Q: A tyrosine sits in a loop of this STAS domain-containing protein from Actinomycetes, between acidic residues and a largely nonpolar helical surface. How does a 68-residue minibinder meet that site?

Target: MHFTMRIDGTAARVTVHGDIDYTTLPTLRAAAAGLPPQVTELVWDLHDARFMDVAGLHLLFEQPSQGGSPRKTTVTNLAPQPLRLLVLATEVNPALELADLLPDTPPAASLDD

Starting binder: SKELEEAFEKFYEALKKGASEEELEKLMSRVTRLYFQEEEEEGEDAEEYRELFKQALADYLEVIFNNN

Computed backbone of the complex, before any changes:
Amino acid sequence: MHFTMRIDGTAARVTVHGDIDYTTLPTLRAAAAGLPPQVTELVWDLHDARFMDVAGLHLLFEQPSQGGSPRKTTVTNLAPQPLRLLVLATEVNPALELADLLPDTPPAASLDD
Amino acid sequence: SKELEEAFEKFYEALKKGASEEELEKLMSRVTRLYFQEEEEEGEDAEEYRELFKQALADYLEVIFNNN
Repeated sequence: MHFTMRIDGTAARVTVHGDIDYTTLPTLRAAAAGLPPQVTELVWDLHDARFMDVAGLHLLFEQPSQGGSPRKTTVTNLAPQPLRLLVLATEVNPALELADLLPDTPPAASLDD
Repeated sequence: SKELEEAFEKFYEALKKGASEEELEKLMSRVTRLYFQEEEEEGEDAEEYRELFKQALADYLEVIFNNN
């Protein structure tokens, strides 16, 4: 697993290449923690992540700071298995909200590849 | 499958013993990987394993996100 990062003003896009699991989570968490403070929007691009385990749920649903200003986190390009895991997680735990991870603007209009 | 069933058993054994969140995550990680591998292969037993997976996921998430 490796990742690439693009920062454009207040928005960051982190593309994950490979599996998201408990062994790769610390690297991805550190990437998010290292974002500049002006970044208020983070997009996880998962088009190249075919597998995600429960560590991925930690990554996507955790808040970035304990007392700070929250960053809006979204996810795009979910493969079938990560999507099914997310759907199951939000089904069995109502405190988790899948809509909170989805972009406000329709993907077709924004062309999130 | 026997591997998936053993993975469920190990997860619940650790949960009953009050294992650390890190240990539970590792065990649930293996359950998750086996479940999704076998879901494509186990047509007749798929519903039973889905319900078992949903229950294990619910129990895991209660520990991780509702830990008070």

A: Through its second and third helices. All structures and outcomes here are computed, not measured. Substitutions are always in the binder, and each design is compared with the parent, the best so far.

Q: What does E39→L/F53→W/F65→M do? E39 pairs with target R84, F53 meets target L85 and L88, and F65 meets target H58, F61 and L96.

A: It ties in silico, so the parent stays. W53 keeps both leucines, while M65 only grazes target N93. Binder E47 takes over the R84 salt bridge, perhaps compensating.

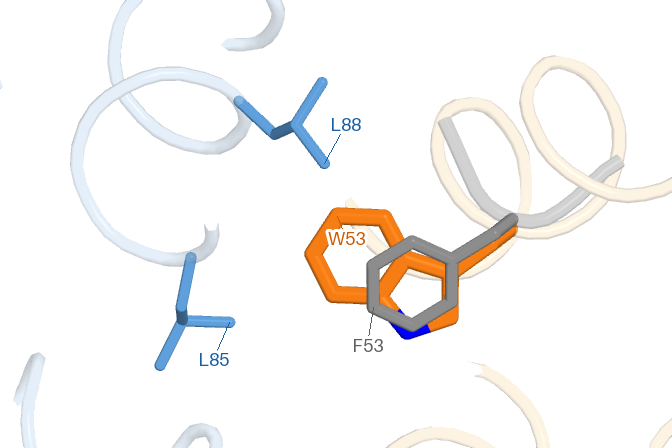
F53→W beside target L85 and L88, with the old side chain gray, the new orange and target residues blue. Throughout, dashed lines are the polar contacts of just the one model drawn; the text goes by what most predictions agree on, which may be fewer bonds.

Q: And E22→D/M28→L/E42→G? Only M28 has a steady contact, with target V54.

A: This design outperforms in silico and becomes the parent. D22 hydrogen-bonds to target Y22, L28 keeps V54, and binder Y60 bonds to the V54 backbone. The shorter acid may suit the tyrosine, though its effect isn't isolated.

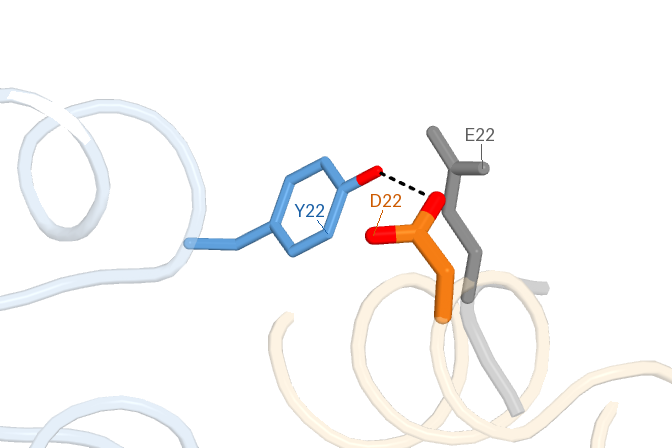
E22→D beside target Y22.

Q: Take F36→Q/E39→Q/I64→E. Those residues touch target Q81 and L85, R84, and H58, respectively.

A: It underperforms in silico. Q36 loses L85, Q39 loses R84, and E64 stays by H58. Polar replacements probably cover this surface less well.

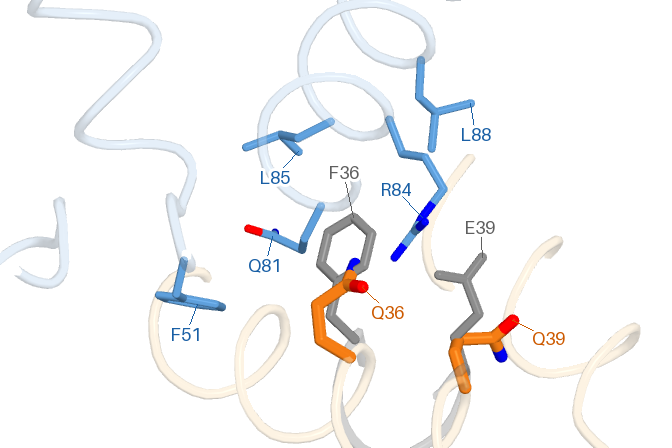
F36→Q/E39→Q near target Q81, R84 and L85.

Q: What about R50→Q/L57→I? R50 pairs with target E91, and binder L57 lies against target L88, A89 and V92.

A: In silico, the pair underperforms. Q50 reaches target R84 and L88, but I57 loses L88. Isoleucine's branching near the backbone may fit less well.

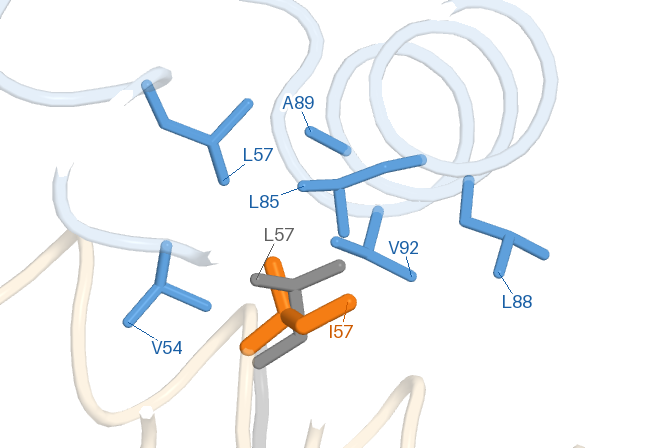
L57→I near target L88, A89 and V92.

Q: How does D22→A/F65→M fare? D22 bonds to target Y22, and F65 touches target H58, F61, E62 and L96.

A: The parent outperforms it in silico. A22 lets go of the tyrosine and M65 keeps only L96. Since M65 also appeared in a tied design, suspicion leans toward A22.

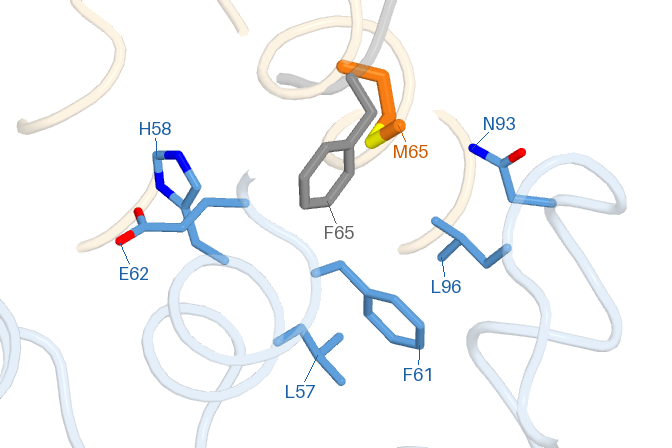
F65→M near target H58, F61 and L96.

Q: K26 rests against target Y22, and E39 pairs with target R84. What follows from K26→R/E39→R?

A: The two designs are about level in silico. R26 keeps Y22, and R39 touches R84 despite their like charges, suggesting that this salt bridge is dispensable.

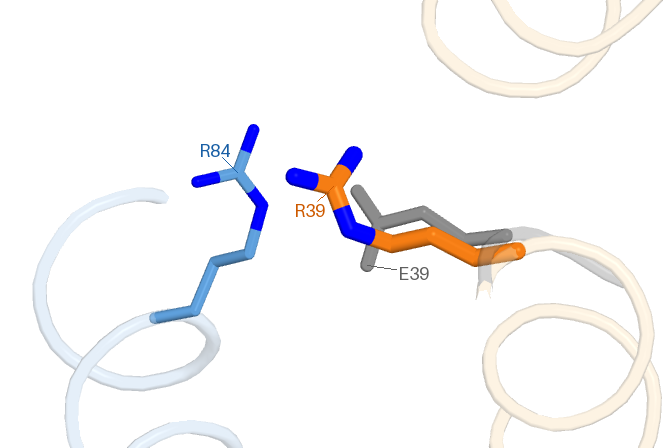
E39→R beside target R84.

Q: Consider K17→A/Y35→F/L61→A. Only L61 has steady partners: target A89, N93 and L96.

A: That combination underperforms in silico. F35 gains target L88, but A61 merely brushes N93, probably leaving a nonpolar patch unfilled.

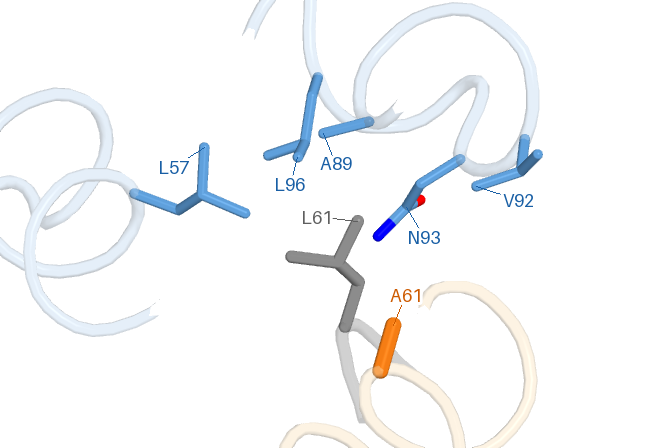
L61→A near target A89, N93 and L96.

Q: And K16→G/L28→A, where K16 has no steady contact and L28 touches target V54?

A: Little changes in silico, and the parent stays. Alanine still reaches V54, so bulk seems unnecessary there.

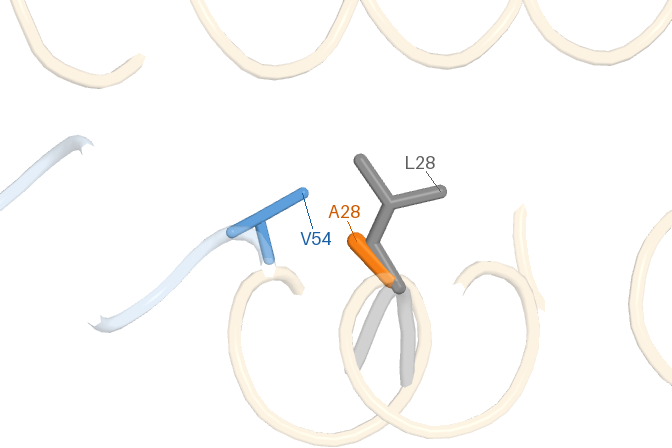
L28→A beside target V54.

Q: How about L28→I/K54→R? L28 meets target V54, while K54 touches target L88 and V92 and pairs with E91.

A: It underperforms the parent in silico. Both replacements keep their partners, so their own contacts don't explain it. Binder Y60 loses its bond to the V54 backbone, possibly reflecting a small shift.

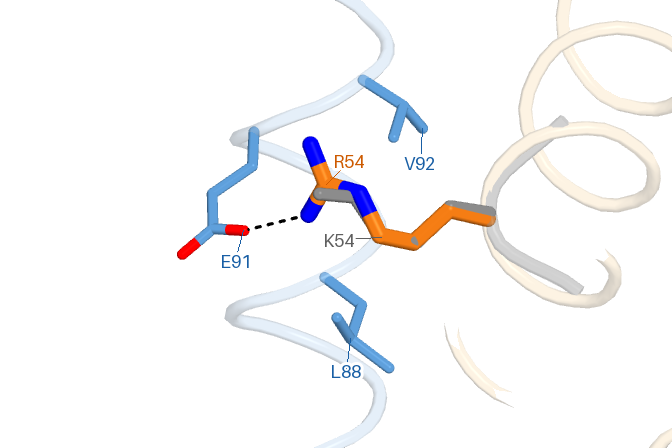
K54→R near target L88, E91 and V92.

Q: What of K26→R/G43→H/E48→R? Only K26 steadily touches the target, at Y22.

A: The outcome in silico is a draw. R26 again keeps the tyrosine, and the others remain off the interface, which likely explains the tolerance.

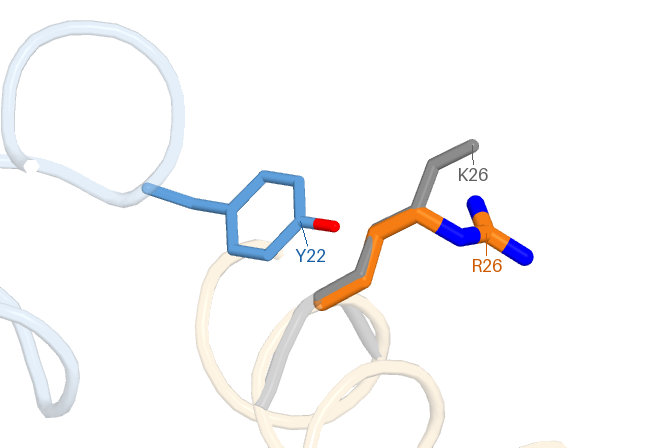
K26→R beside target Y22.

Q: Take E39→Y/L61→K. E39 pairs with target R84, and L61 covers target A89, N93 and L96.

A: This one underperforms in silico. Y39 lies against R84, while K61 retains only N93. Position 39 has tolerated change, so a charge on the nonpolar patch is the likelier cause.

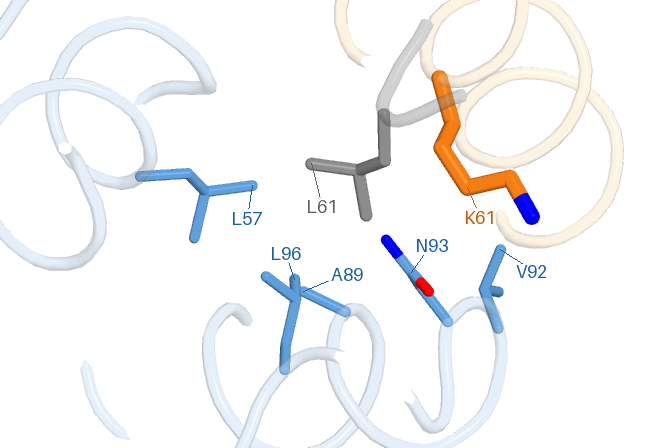
L61→K near target A89, N93 and L96.

Q: And E25→A/K54→G/L61→G? E25 touches target Y22 and A55 and bonds to H58. K54 meets target L88, E91 and V92, and L61 meets target A89, N93 and L96.

A: In silico it underperforms. All three positions keep only glancing contacts, and the glycines may also loosen the third helix.

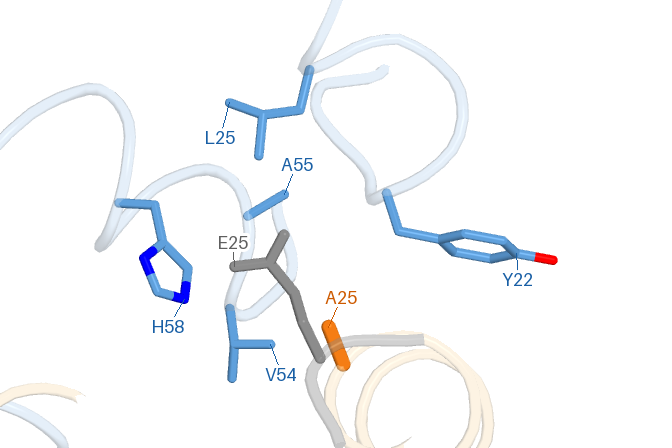
E25→A near target Y22, A55 and H58.

Q: D22 bonds to target Y22, while R33 pairs with target D19 and D21 and touches F51. What does D22→K/R33→Y do?

A: It underperforms in silico. K22 has no steady partner, and Y33 keeps F51 but cannot form salt bridges. Either loss could weaken the predicted hold on this acidic loop.

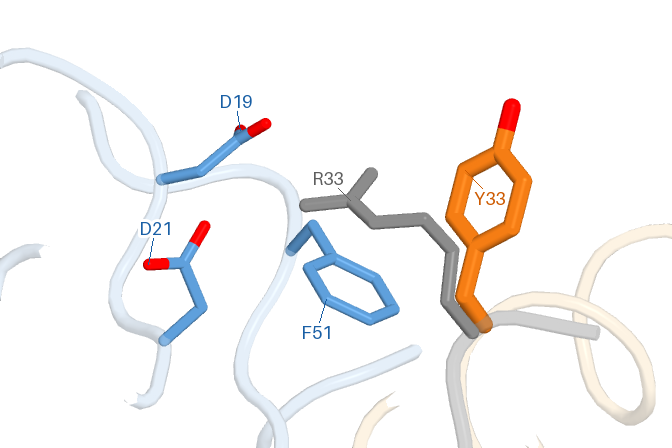
R33→Y near target D19, D21 and F51.

Q: What about E38→A/R50→L? E38 has no steady contact, and R50 pairs with target E91.

A: The design outperforms in silico and becomes the parent. A38 stays off the target, and L50 only skims target R84 and L88, giving up the salt bridge. The contacts don't account for the gain.

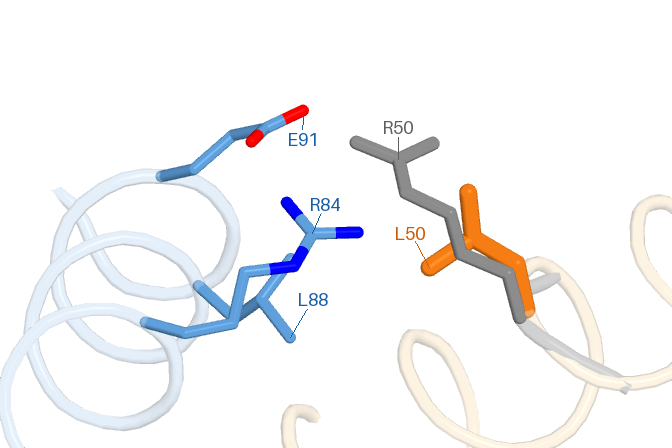
R50→L near target R84, L88 and E91.

Q: How does S29→M/E39→I fare? S29 hydrogen-bonds to target D53, and E39 pairs with target R84.

A: It underperforms in silico by a wide margin. M29 presses against target Y22 and D53 without the hydrogen bond, I39 loses R84, and binder R33 loses target D19. Methionine probably crowds a tight spot.

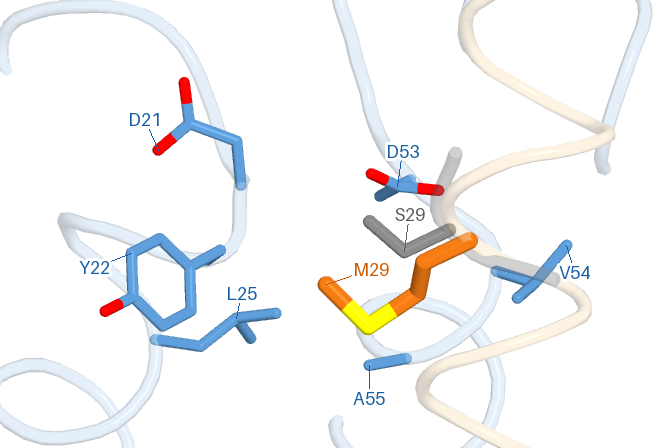
S29→M near target Y22 and D53.

Q: And L28→W/S29→H, where L28 touches target V54 and S29 bonds to target D53?

A: In silico, the parent far outperforms it. W28 keeps V54, and H29 bonds to D53 while touching target D21, Y22 and F51. Binder D22 loses the tyrosine, though, suggesting that added bulk displaces the helix.

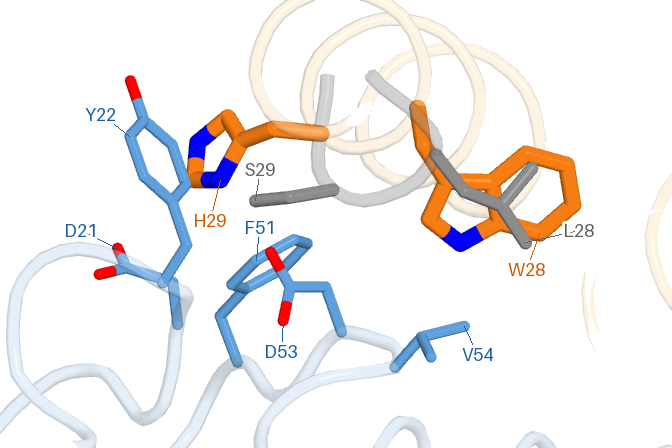
L28→W/S29→H near target Y22, D53 and V54.

Q: Consider E25→K/E62→Q/F65→Y. E25 touches target Y22, A55 and H58, binder E62 grazes target N93, and F65 meets target H58, F61 and L96.

A: They finish about even in silico, so the parent stays. K25 keeps Y22 and H58 despite nearing the positive target R29, Q62 still grazes N93, and Y65 meets target E62 and L96. These positions appear adaptable.

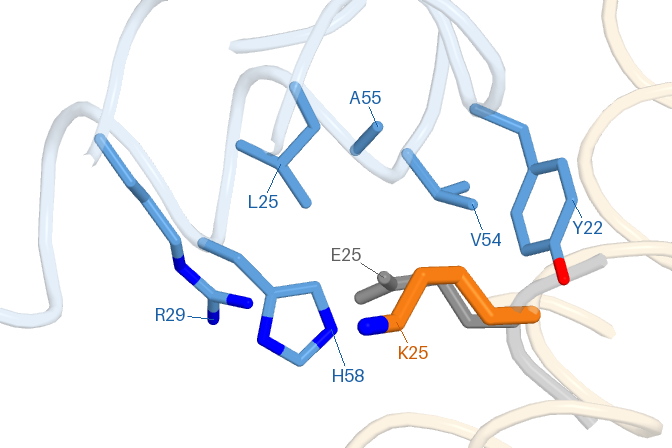
E25→K near target Y22, R29 and H58.

Q: Which design is best overall?

A: The one carrying E22→D/M28→L/E38→A/E42→G/R50→L. It far outperforms the start in silico, with a confidently predicted interface.

Final binder: SKELEEAFEKFYEALKKGASEDELEKLLSRVTRLYFQAEEEGGEDAEEYLELFKQALADYLEVIFNNN

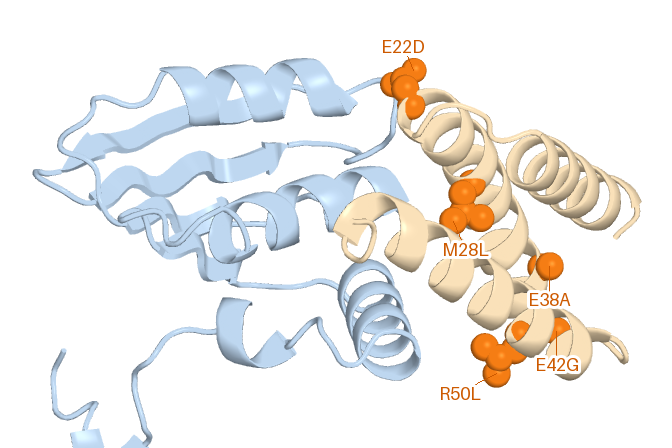
The final complex, with the target pale blue, the binder pale orange and side chains that differ from the start as orange spheres.

Q: What does this target want from a binder?

A: On the second helix, the predictions favor D22 against target Y22, a small hydrogen-bonding S29 at target D53, and a positive R33 facing target D19 and D21. They also favor nonpolar cover from binder F36, an aromatic at 53, and leucines at 57 and 61, across target L85, L88, A89, V92 and L96. Binder K54 and Y60 add polar links to target E91 and the V54 backbone.

Binder positions 25, 26, 39 and 65 accept some variety, and 28 can be as small as alanine. Because substitutions came in groups, individual roles remain inferences. The predictions argue against small or charged residues at 61, losing the arginine at 33 along with the aspartate at 22, and above all bulk at 29.